# Fitting a nanobody to the NUDIX protein YjhB

The target is ADP-ribose pyrophosphatase YjhB, a NUDIX-family protein from *Marininema mesophilum*, shown here as possibly one domain of the whole.

Target sequence: MGVSVPWPILVKGVLLVGGKVLLLRNERGELELPGGRLEIGESPEKCLLRKIHGETQLSCVISTPPVDAWVFEGLPGREVFIVTYHCKCFDLSLLRVSDEHQEYSLISLGELDRKDLPEGYRRGILRAAKLETG

Starting nanobody, with residues counted straight along the chain: QVQLVESGGGLVQAGGSLRLSCAASGSISGFSIMGWYRQAPGKQRELVAAIFSIDITKYADSVKGRFTISRDNAKNTVYLQMNSLKPGDTAVYYCNLISLGSAGTEAYWGQGTQVTVSS

Computed backbone of the complex, before any changes:
Amino acid sequence: MGVSVPWPILVKGVLLVGGKVLLLRNERGELELPGGRLEIGESPEKCLLRKIHGETQLSCVISTPPVDAWVFEGLPGREVFIVTYHCKCFDLSLLRVSDEHQEYSLISLGELDRKDLPEGYRRGILRAAKLETG
Amino acid sequence: QVQLVESGGGLVQAGGSLRLSCAASGSISGFSIMGWYRQAPGKQRELVAAIFSIDITKYADSVKGRFTISRDNAKNTVYLQMNSLKPGDTAVYYCNLISLGSAGTEAYWGQGTQVTVSS
């Protein structure tokens, strides 16, 4: 790591399947978009593709620019910047969930008002969904 | 290769205002985050405010309601309007840019501008 990033940046991908979004459940039981930590020197595209494939076995293309960004405080005093991208997968039949997550969920866009889904993820999902309808 | 040039620092009495500017020269491709950090003597550098290229902002609790960050994407310039200044705001203020480009994520720092708030 050559140049320090002053705060953690996570890149997250919105994968839409038939009016539903792919979400992963973390160890605390919370829903999150697939993705992970962006490092200096790594492009957001490469980071997101690597993380999504590792988490789901899917190969995807991301759209630029990102659809949303926000600050998330997942634990008190632990803030991260989240940058959200719209993604499209080539072959959804390959979907598998890695051992790092308990399960995946395909949740309808009409059912995103949930206590286990942070508001910033909901907002980014809805913004990405608008890009698919035009 | 990006250079960051800060301006607008100086000496001001408590309760006064200053406006910092930071212009990025060079090519910035893709999505970016710009921000201001400060470092007082004997303290660690801390985030003051950040702004994404899509106008999402973040402020430190100690400056909320007093400081406003804004950005001109066409000029790649970020501004920090500092109102109701307190002696505790005395520090060197540094501009930062993080570029999330397709060639890789890069981070740049300015050289800093001194803000001194007298009581």

Structures and outcomes alike are computed, not measured: "better" or "worse" binding means a change in how a structure prediction model scores each variant's interface, and whether any of these designs really binds is unknown.

1. Does putting phenylalanine in place of Ile33 and methionine in place of Leu100 improve complementarity with the target? Ile33, in the first binding loop (CDR1), rests against the target's Ile9 and Phe81. Leu100, in the third loop (CDR3), lies against the target's Leu38, Pro44 and Val83. No, binding is predicted to worsen by a wide margin, and the starting design remains the running best. The model cannot settle where this mutant sits, so there are no new contacts to read. Both newcomers are hydrophobic, so greasiness alone is evidently not enough; the larger, aromatic phenylalanine may simply not fit, though the pair cannot be separated.

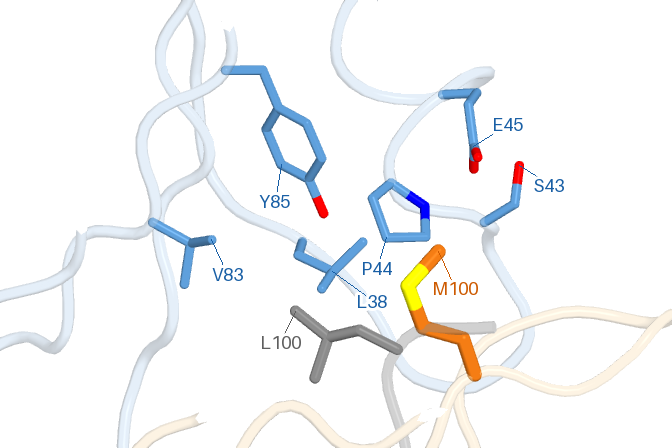
Methionine (orange) in place of Leu100 (gray), laid onto the earlier design's pose, near the target's Leu38, Pro44 and Val83 (blue). Throughout, dashed lines are the polar contacts of just the one model drawn; the discussion ignores those that don't recur across predictions.

2. Does a triple mutant, with tyrosine in place of Phe31, lysine in place of Ile54 and asparagine in place of Ser102, undermine what the running best already does well? Phe31 (CDR1) lies on the target's Pro66, Ala69 and Val83. Ile54, in the second loop (CDR2), rests on the target's Asp68, and Ser102 (CDR3) only grazes its Ser43 and Glu45. No, it builds on it: binding is predicted to be better, and all three substitutions carry forward. Tyr31 keeps its predecessor's contacts, and its side chain adds a hydrogen bond to the backbone of the target's Asp68. Lys54 has no lasting contact, while Asn102 now rests on the target's Thr64. The whole binder also shifts, moving Leu47 and Ala50 onto the target's Pro6. Tyrosine's hydroxyl, which phenylalanine lacks, is a plausible contributor, but no single substitution can claim the gain.

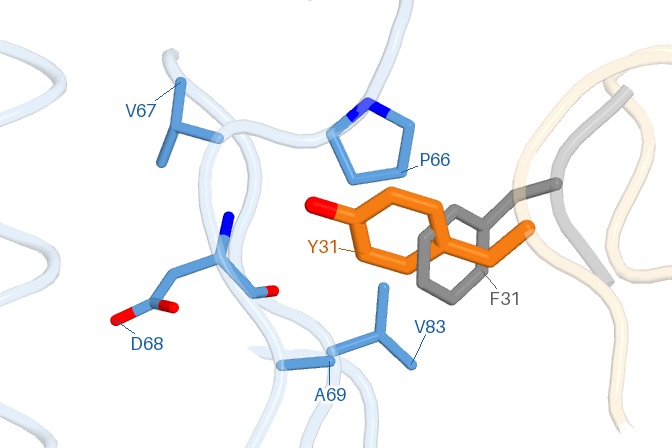
Tyrosine in place of Phe31, near the target's Pro66, Asp68, Ala69 and Val83.

3. Which better describes the mutant with arginine in place of Lys58, valine in place of Ile98 and asparagine in place of Thr105: a stronger binder than the running best, or a weaker one? In the shifted pose, the side chain of Lys58 (CDR2) hydrogen-bonds to the backbone of the target's Pro6 and rests on Pro6 and Trp7. Ile98 (CDR3) touches the target's Val5. Thr105 (CDR3) lies against the target's Leu38 and Ile40, pairs backbone to backbone with Gly41 and Glu42, and adds a side-chain hydrogen bond to Glu42's backbone. A weaker one, by prediction, so the running best stands. Arg58 and Val98 keep the old contacts, but Asn105 holds only Leu38. The lost hydrogen bonds are the likeliest reason, though three substitutions came together.

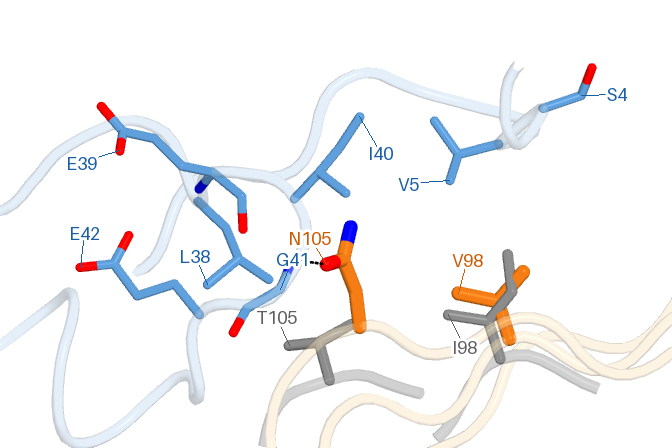
Asparagine in place of Thr105 and valine in place of Ile98, near the target's Val5, Leu38, Ile40, Gly41 and Glu42.

4. Does asparagine in place of Tyr31, with lysine in place of Thr57 and arginine in place of Gly104, improve complementarity? Tyr31 covers the target's Pro66, Asp68, Ala69 and Val83 and holds its hydrogen bond to Asp68. Thr57 (CDR2) just meets the target's Trp7, and Gly104 (CDR3) skims Glu42, Ser43 and Pro44. No, binding is predicted to be far worse, and nothing carries forward. Asn31 now only brushes Pro66, and Lys57 does no more than threonine did. Arg104 does gain a side-chain hydrogen bond to the backbone of the target's Gly41, yet the pose shifts and Lys58 loses its bond to Pro6. Asparagine, small and not aromatic, probably cannot cover the surface tyrosine covered.

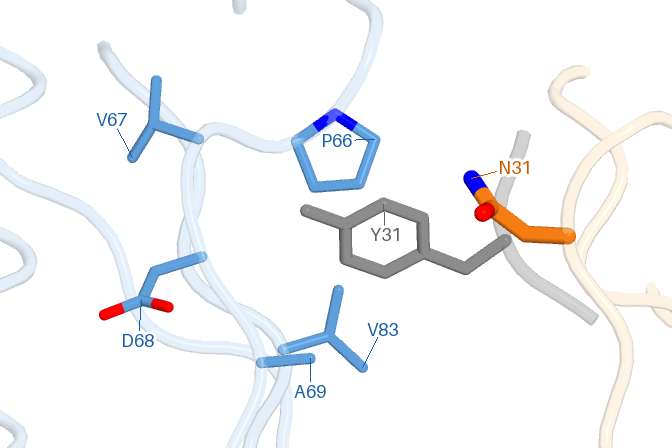
Asparagine in place of Tyr31, near the target's Pro66, Asp68, Ala69 and Val83.

5. Does serine in place of Lys58, together with isoleucine in place of Leu100, undermine the running best? Lys58 has its hydrogen bond to the backbone of the target's Pro6 and its contacts with Pro6 and Trp7; Leu100 rests on the target's Ile9. Yes, it undermines it, and the predicted loss is large; the running best is kept. Ser58 turns to the target's Val71 and Phe81 and hydrogen-bonds to Glu79, while Ile100 adds Leu38 and Pro44 to Ile9. The pose shifts, and Tyr31 gives up Ala69 for Pro65. New contacts plainly do not guarantee a better prediction. One possible reason is that serine is short and uncharged, and cannot replace lysine's reach.

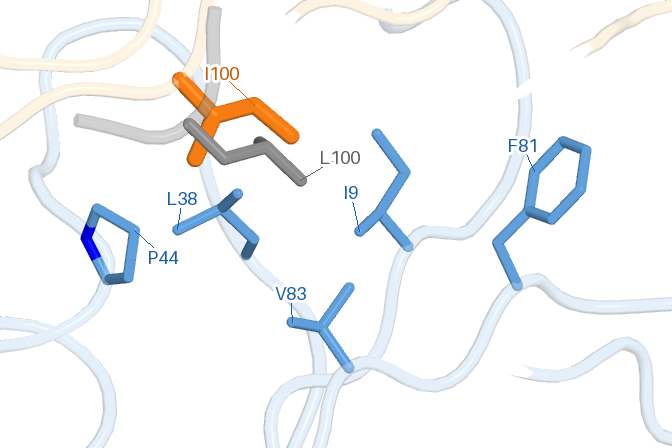
Isoleucine in place of Leu100, near the target's Ile9, Leu38, Pro44 and Val83.

6. Which better describes the mutant with phenylalanine in place of Ala50 and tryptophan in place of Phe52: stronger than the running best, or weaker? Both positions are in CDR2. Ala50 sits on the target's Pro6, and Phe52 on its Ala69 and Phe81. A weaker one, by a large predicted margin, so neither substitution is kept. Phe50 reaches the target's Trp7, Val71 and Phe81, and Trp52 spreads over Pro66, Ala69, Phe81 and Val83. Meanwhile Tyr31 loses Ala69, Ile33 loses Trp7 and Tyr37 loses Ser4. The added bulk likely displaces its neighbours, costing more than it brings.

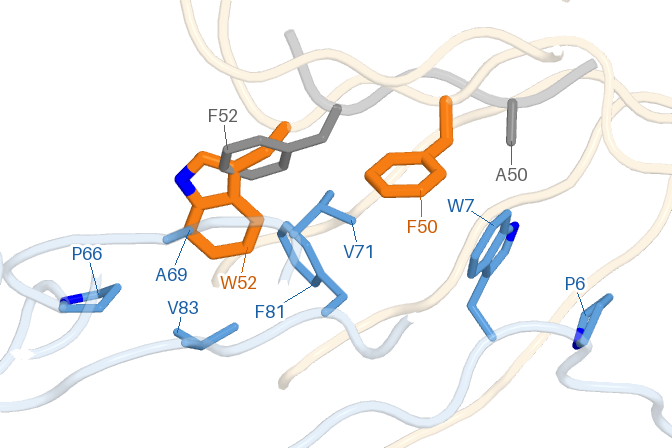
Tryptophan in place of Phe52 and phenylalanine in place of Ala50, near the target's Pro6, Trp7, Ala69, Phe81 and Val83.

7. Does leucine in place of Ile33, with serine in place of Gly101, improve complementarity? Ile33 now rests on the target's Trp7 and Phe81, and Gly101 (CDR3) only skims Pro44. Yes, binding is predicted to improve, and both substitutions join the running best. Leu33 touches the target's Pro6, Trp7, Ile9 and Phe81, whereas Ser101 makes the same light contact as glycine. Lys58 no longer rests on Pro6 but keeps its hydrogen bond there. Leucine is as hydrophobic and as large as isoleucine but differently shaped, which may suit this greasy patch, although Ser101 changed alongside it.

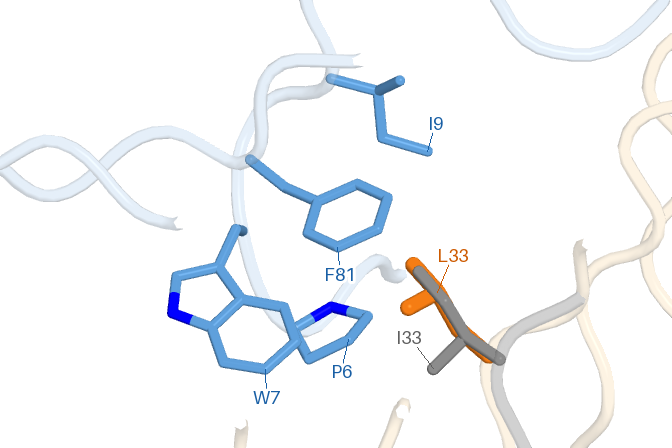
Leucine in place of Ile33, near the target's Pro6, Trp7, Ile9 and Phe81.

8. Does phenylalanine in place of Lys58, with serine in place of Asn102, undermine the running best? Lys58 hydrogen-bonds to the backbone of the target's Pro6 and rests on Trp7; Asn102 lightly meets Ser43 and Thr64. Yes, badly, according to the prediction, and the running best is unchanged. Phe58 lies against the target's Trp7, Val71 and Glu79, and Ser102 brushes Ser43 and Glu45. Leu33 loses both Pro6 and Trp7. Phenylalanine can offer neither a side-chain hydrogen bond nor a positive charge, a likely part of the loss.

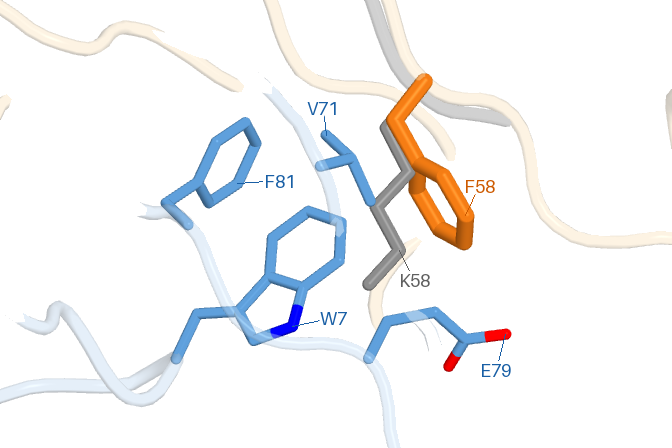
Phenylalanine in place of Lys58, with the old binder laid onto the new pose, near the target's Trp7, Val71, Glu79 and Phe81.

9. Which better describes the mutant with glycine in place of Leu33, serine in place of Gly104 and glycine in place of Thr105: stronger, or weaker? Leu33 rests on the target's Pro6, Trp7, Ile9 and Phe81. Gly104 skims Glu42, Ser43 and Pro44, and Thr105 has its contacts with Leu38 and Ile40 and its hydrogen bonds to Gly41 and Glu42. A weaker one, and far weaker by prediction; the running best holds. No dependable placement emerges, so the new contacts are unknown. Glycine has no side chain, so two well-used anchors are probably stripped at once.

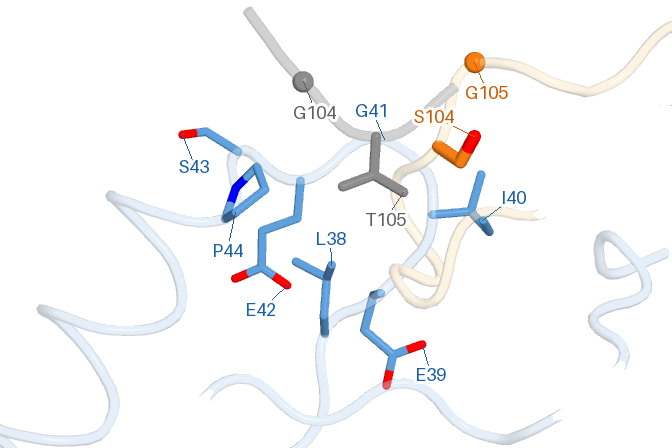
Glycine in place of Thr105 and serine in place of Gly104, laid onto the earlier design's pose, near the target's Leu38, Ile40, Gly41, Glu42 and Pro44.

10. Does arginine in place of Lys58, with glutamine in place of Leu100, improve complementarity? Lys58 still bonds to the backbone of the target's Pro6 and rests on Trp7, while Leu100 lightly touches Ile9, Leu38, Pro44 and Val83. No, binding is predicted to worsen greatly, and neither substitution is adopted. Again the model gives no trustworthy position for the mutant. Arginine preserves the charge, so polar glutamine among hydrophobic target residues is the more natural suspect, but the two are not tested apart.

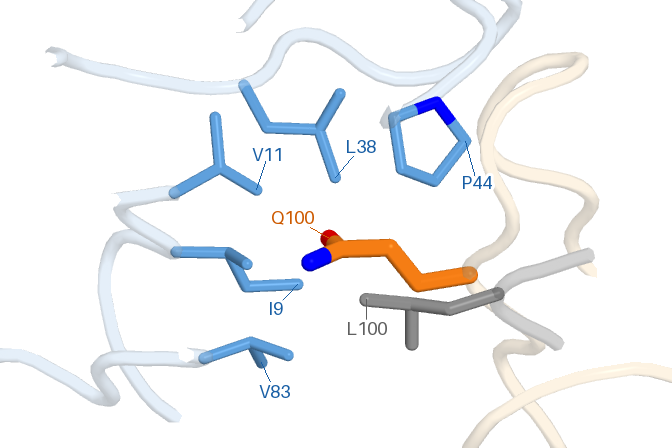
Glutamine in place of Leu100, laid onto the earlier design's pose, near the target's Ile9, Leu38, Pro44 and Val83.

11. Does histidine in place of Leu100, with alanine in place of Ser101 and methionine in place of Ala107, undermine the running best? Leu100 makes its light contacts with the target's Ile9, Leu38, Pro44 and Val83, Ser101 skims Pro44, and Ala107 (CDR3) has no steady contact. Yes, it undermines it, with a large predicted loss, and the running best stays. His100 sits on Leu38 and Pro44, Ala101 touches nothing lasting, and Met107 finds the target's Val3. Leu33 loses Pro6. Histidine is more polar than leucine, which may hurt here, but these contacts do not fully explain so large a drop.

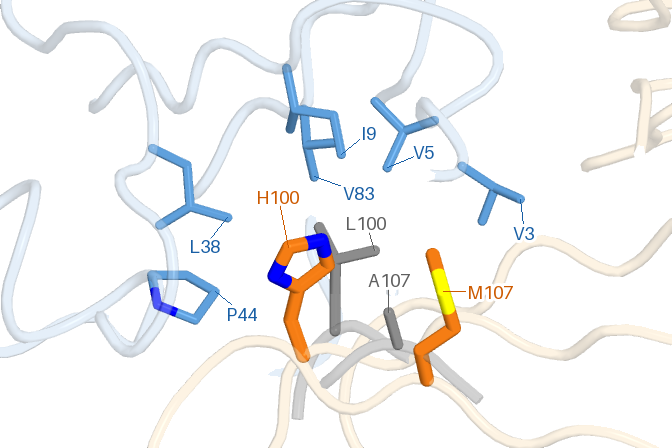
Histidine in place of Leu100 and methionine in place of Ala107, near the target's Val3, Ile9, Leu38, Pro44 and Val83.

12. Which better describes the mutant with lysine in place of Ala50 and leucine in place of Ile56: stronger, or weaker? Ala50 rests on the target's Pro6, and Ile56, also in CDR2, on Trp7 and Phe81. A weaker one, again by a wide predicted margin, leaving the running best as it was. The mutant's position cannot be predicted reliably. Lysine is long and charged where a small alanine sat against a hydrophobic residue, so it may well be the problem; leucine's share is unknown.

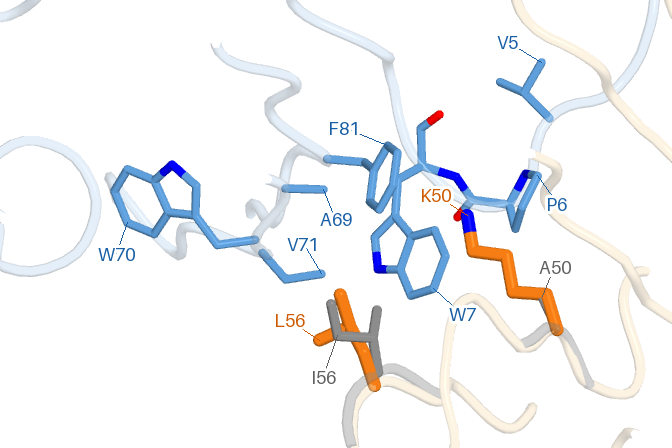
Leucine in place of Ile56 and lysine in place of Ala50, laid onto the earlier design's pose, near the target's Pro6, Trp7, Trp70 and Phe81.

13. Does methionine in place of Leu33, with asparagine in place of Gly104, improve complementarity? Leu33 touches the target's Pro6, Trp7, Ile9 and Phe81; Gly104 skims Glu42, Ser43 and Pro44. No, predicted binding is about unchanged, and the running best is retained without these substitutions. Met33 keeps Pro6, Trp7 and Phe81 but drops Ile9. Asn104 still makes only light contacts, now including Gly41, and Lys58 again rests on Pro6. Methionine is also hydrophobic and of similar size, which probably explains the small effect.

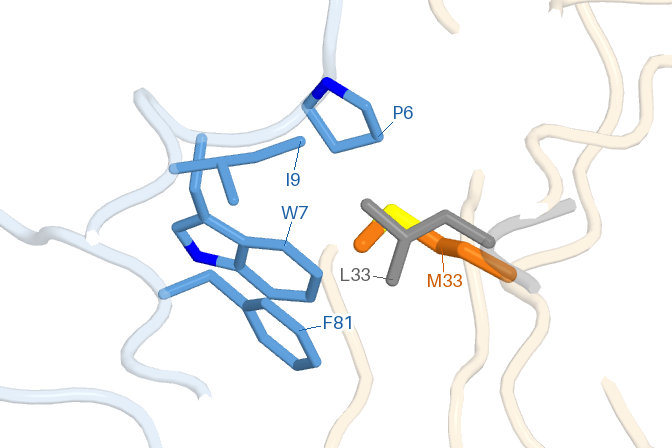
Methionine in place of Leu33, near the target's Pro6, Trp7, Ile9 and Phe81.

14. Does phenylalanine in place of Tyr31, with methionine in place of Leu33, undermine the running best? Tyr31 lies on the target's Pro66, Ala69 and Val83, and Leu33 on Pro6, Trp7, Ile9 and Phe81. Yes, with a large predicted loss, so the running best is kept. The model finds no dependable pose to inspect. Since Met33 kept pace when paired with Asn104, suspicion falls on the missing tyrosine hydroxyl, though the two substitutions could also be harmful only in combination.

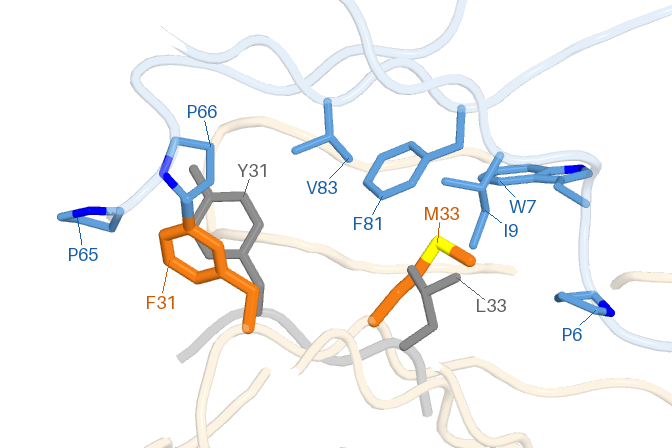
Methionine in place of Leu33 and phenylalanine in place of Tyr31, near the target's Pro6, Trp7, Ile9, Pro66, Phe81 and Val83.

15. Which better describes the mutant with glutamate in place of Tyr31 and aspartate in place of Thr105: stronger, or weaker? Tyr31 covers the target's Pro66, Ala69 and Val83. Thr105 rests on Leu38 and Ile40 and hydrogen-bonds with Gly41 and Glu42. A weaker one, far weaker by prediction, and the running best does not change. No pose is clear enough to show new contacts. Both substitutions add negative charge near acidic target residues, Asp68 and Glu42, so repulsion is a reasonable guess.

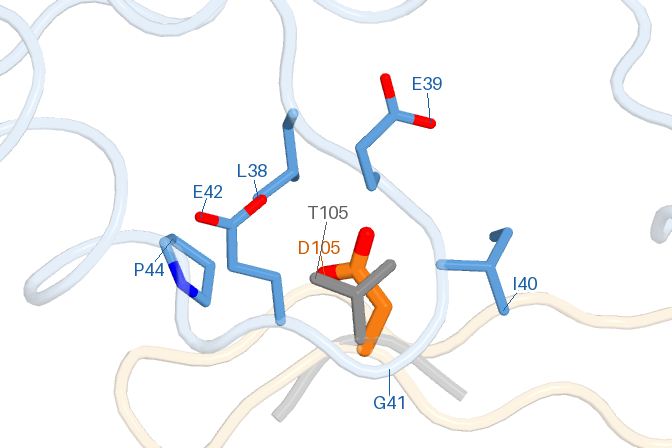
Aspartate in place of Thr105, laid onto the earlier design's pose, near the target's Leu38, Ile40, Gly41 and Glu42.

16. Does valine in place of Thr57, with serine in place of Asn102, improve complementarity? Thr57 just meets the target's Trp7, and Asn102 lightly touches Ser43 and Thr64. Yes, binding is predicted to improve, and both substitutions carry forward, returning position 102 to its starting residue. Val57 meets Trp7 as lightly as before. Ser102 now hydrogen-bonds through its backbone to the target's Ser43 and through its side chain to Glu45, and the framework residue Arg45 reaches Met1. The small, polar serine seems to suit this spot, though the pair shares the credit.

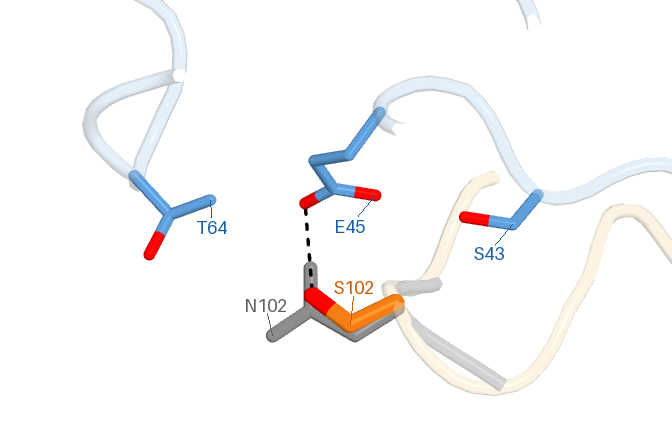
Serine in place of Asn102, near the target's Ser43, Glu45 and Thr64.

17. Does a mutant with serine in place of Gly30, glycine in place of Tyr31 and phenylalanine in place of Lys58 undermine the running best? Gly30 (CDR1) has no steady contact. Tyr31 covers the target's Pro66, Asp68, Ala69 and Val83, and Lys58 bonds to the backbone of Pro6 and rests on Trp7. Yes, by a large predicted margin, and the running best stands. Ser30 brushes Pro65, Gly31 touches nothing lasting, and Phe58 lies on Trp7, Val71 and Glu79. The pose shifts and Leu33 loses Pro6, Trp7 and Ile9. Losing both tyrosine's ring and lysine's polar, charged end is the probable cause.

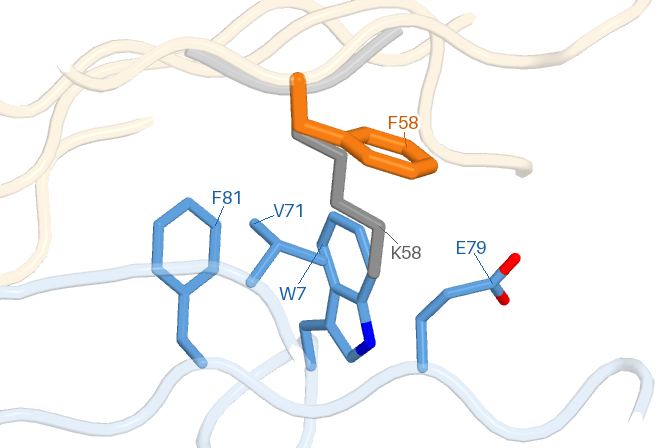
Phenylalanine in place of Lys58, with the old binder laid onto the new pose, near the target's Trp7, Val71, Glu79 and Phe81.

The overall best is therefore the mutant from the sixteenth trial, predicted to bind far better than the start, from which it differs by Tyr31, Leu33, Lys54, Val57 and Ser101: QVQLVESGGGLVQAGGSLRLSCAASGSISGYSLMGWYRQAPGKQRELVAAIFSKDIVKYADSVKGRFTISRDNAKNTVYLQMNSLKPGDTAVYYCNLISLSSAGTEAYWGQGTQVTVSS

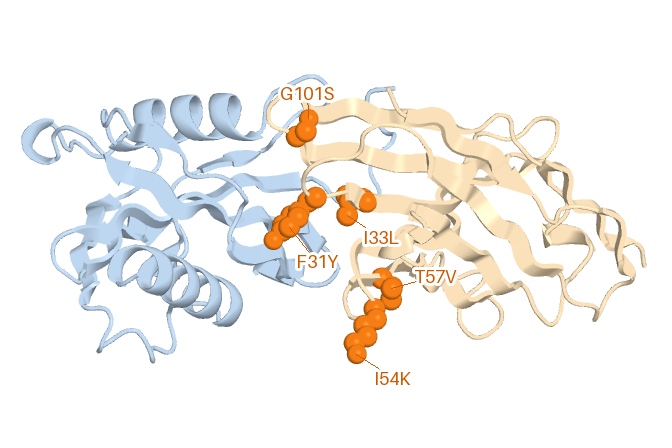
The whole final complex, with the target pale blue, the binder pale orange and the side chains that differ from the start as orange spheres.

What, then, does this target want from a binder? The predictions favor tyrosine at position 31, an aromatic ring over the target's Pro66, Ala69 and Val83 with a hydroxyl near Asp68; asparagine, glutamate, glycine and even phenylalanine all fare far worse there, each in company. Position 33 wants a mid-sized hydrophobic side chain against Pro6, Trp7, Ile9 and Phe81: leucine does well, methionine roughly keeps pace in one pairing, and mutants with phenylalanine or glycine fall away. Lysine is favored at 58, since no mutant replacing it improves, though arginine was never tried alone.

In the third loop, leucine at 100 and threonine at 105 look worth keeping. Every mutant that changes either one does worse, and threonine joins hydrophobic contact to hydrogen bonds with Gly41 and Glu42. Serine at 102 appears to suit Ser43 and Glu45, although asparagine also figured in an improvement. In the second loop, the predictions give no support for bulk or charge at 50, or for tryptophan at 52. The thing to avoid is buying contacts at the expense of this arrangement: several mutants gain new ones and are still predicted to bind far worse.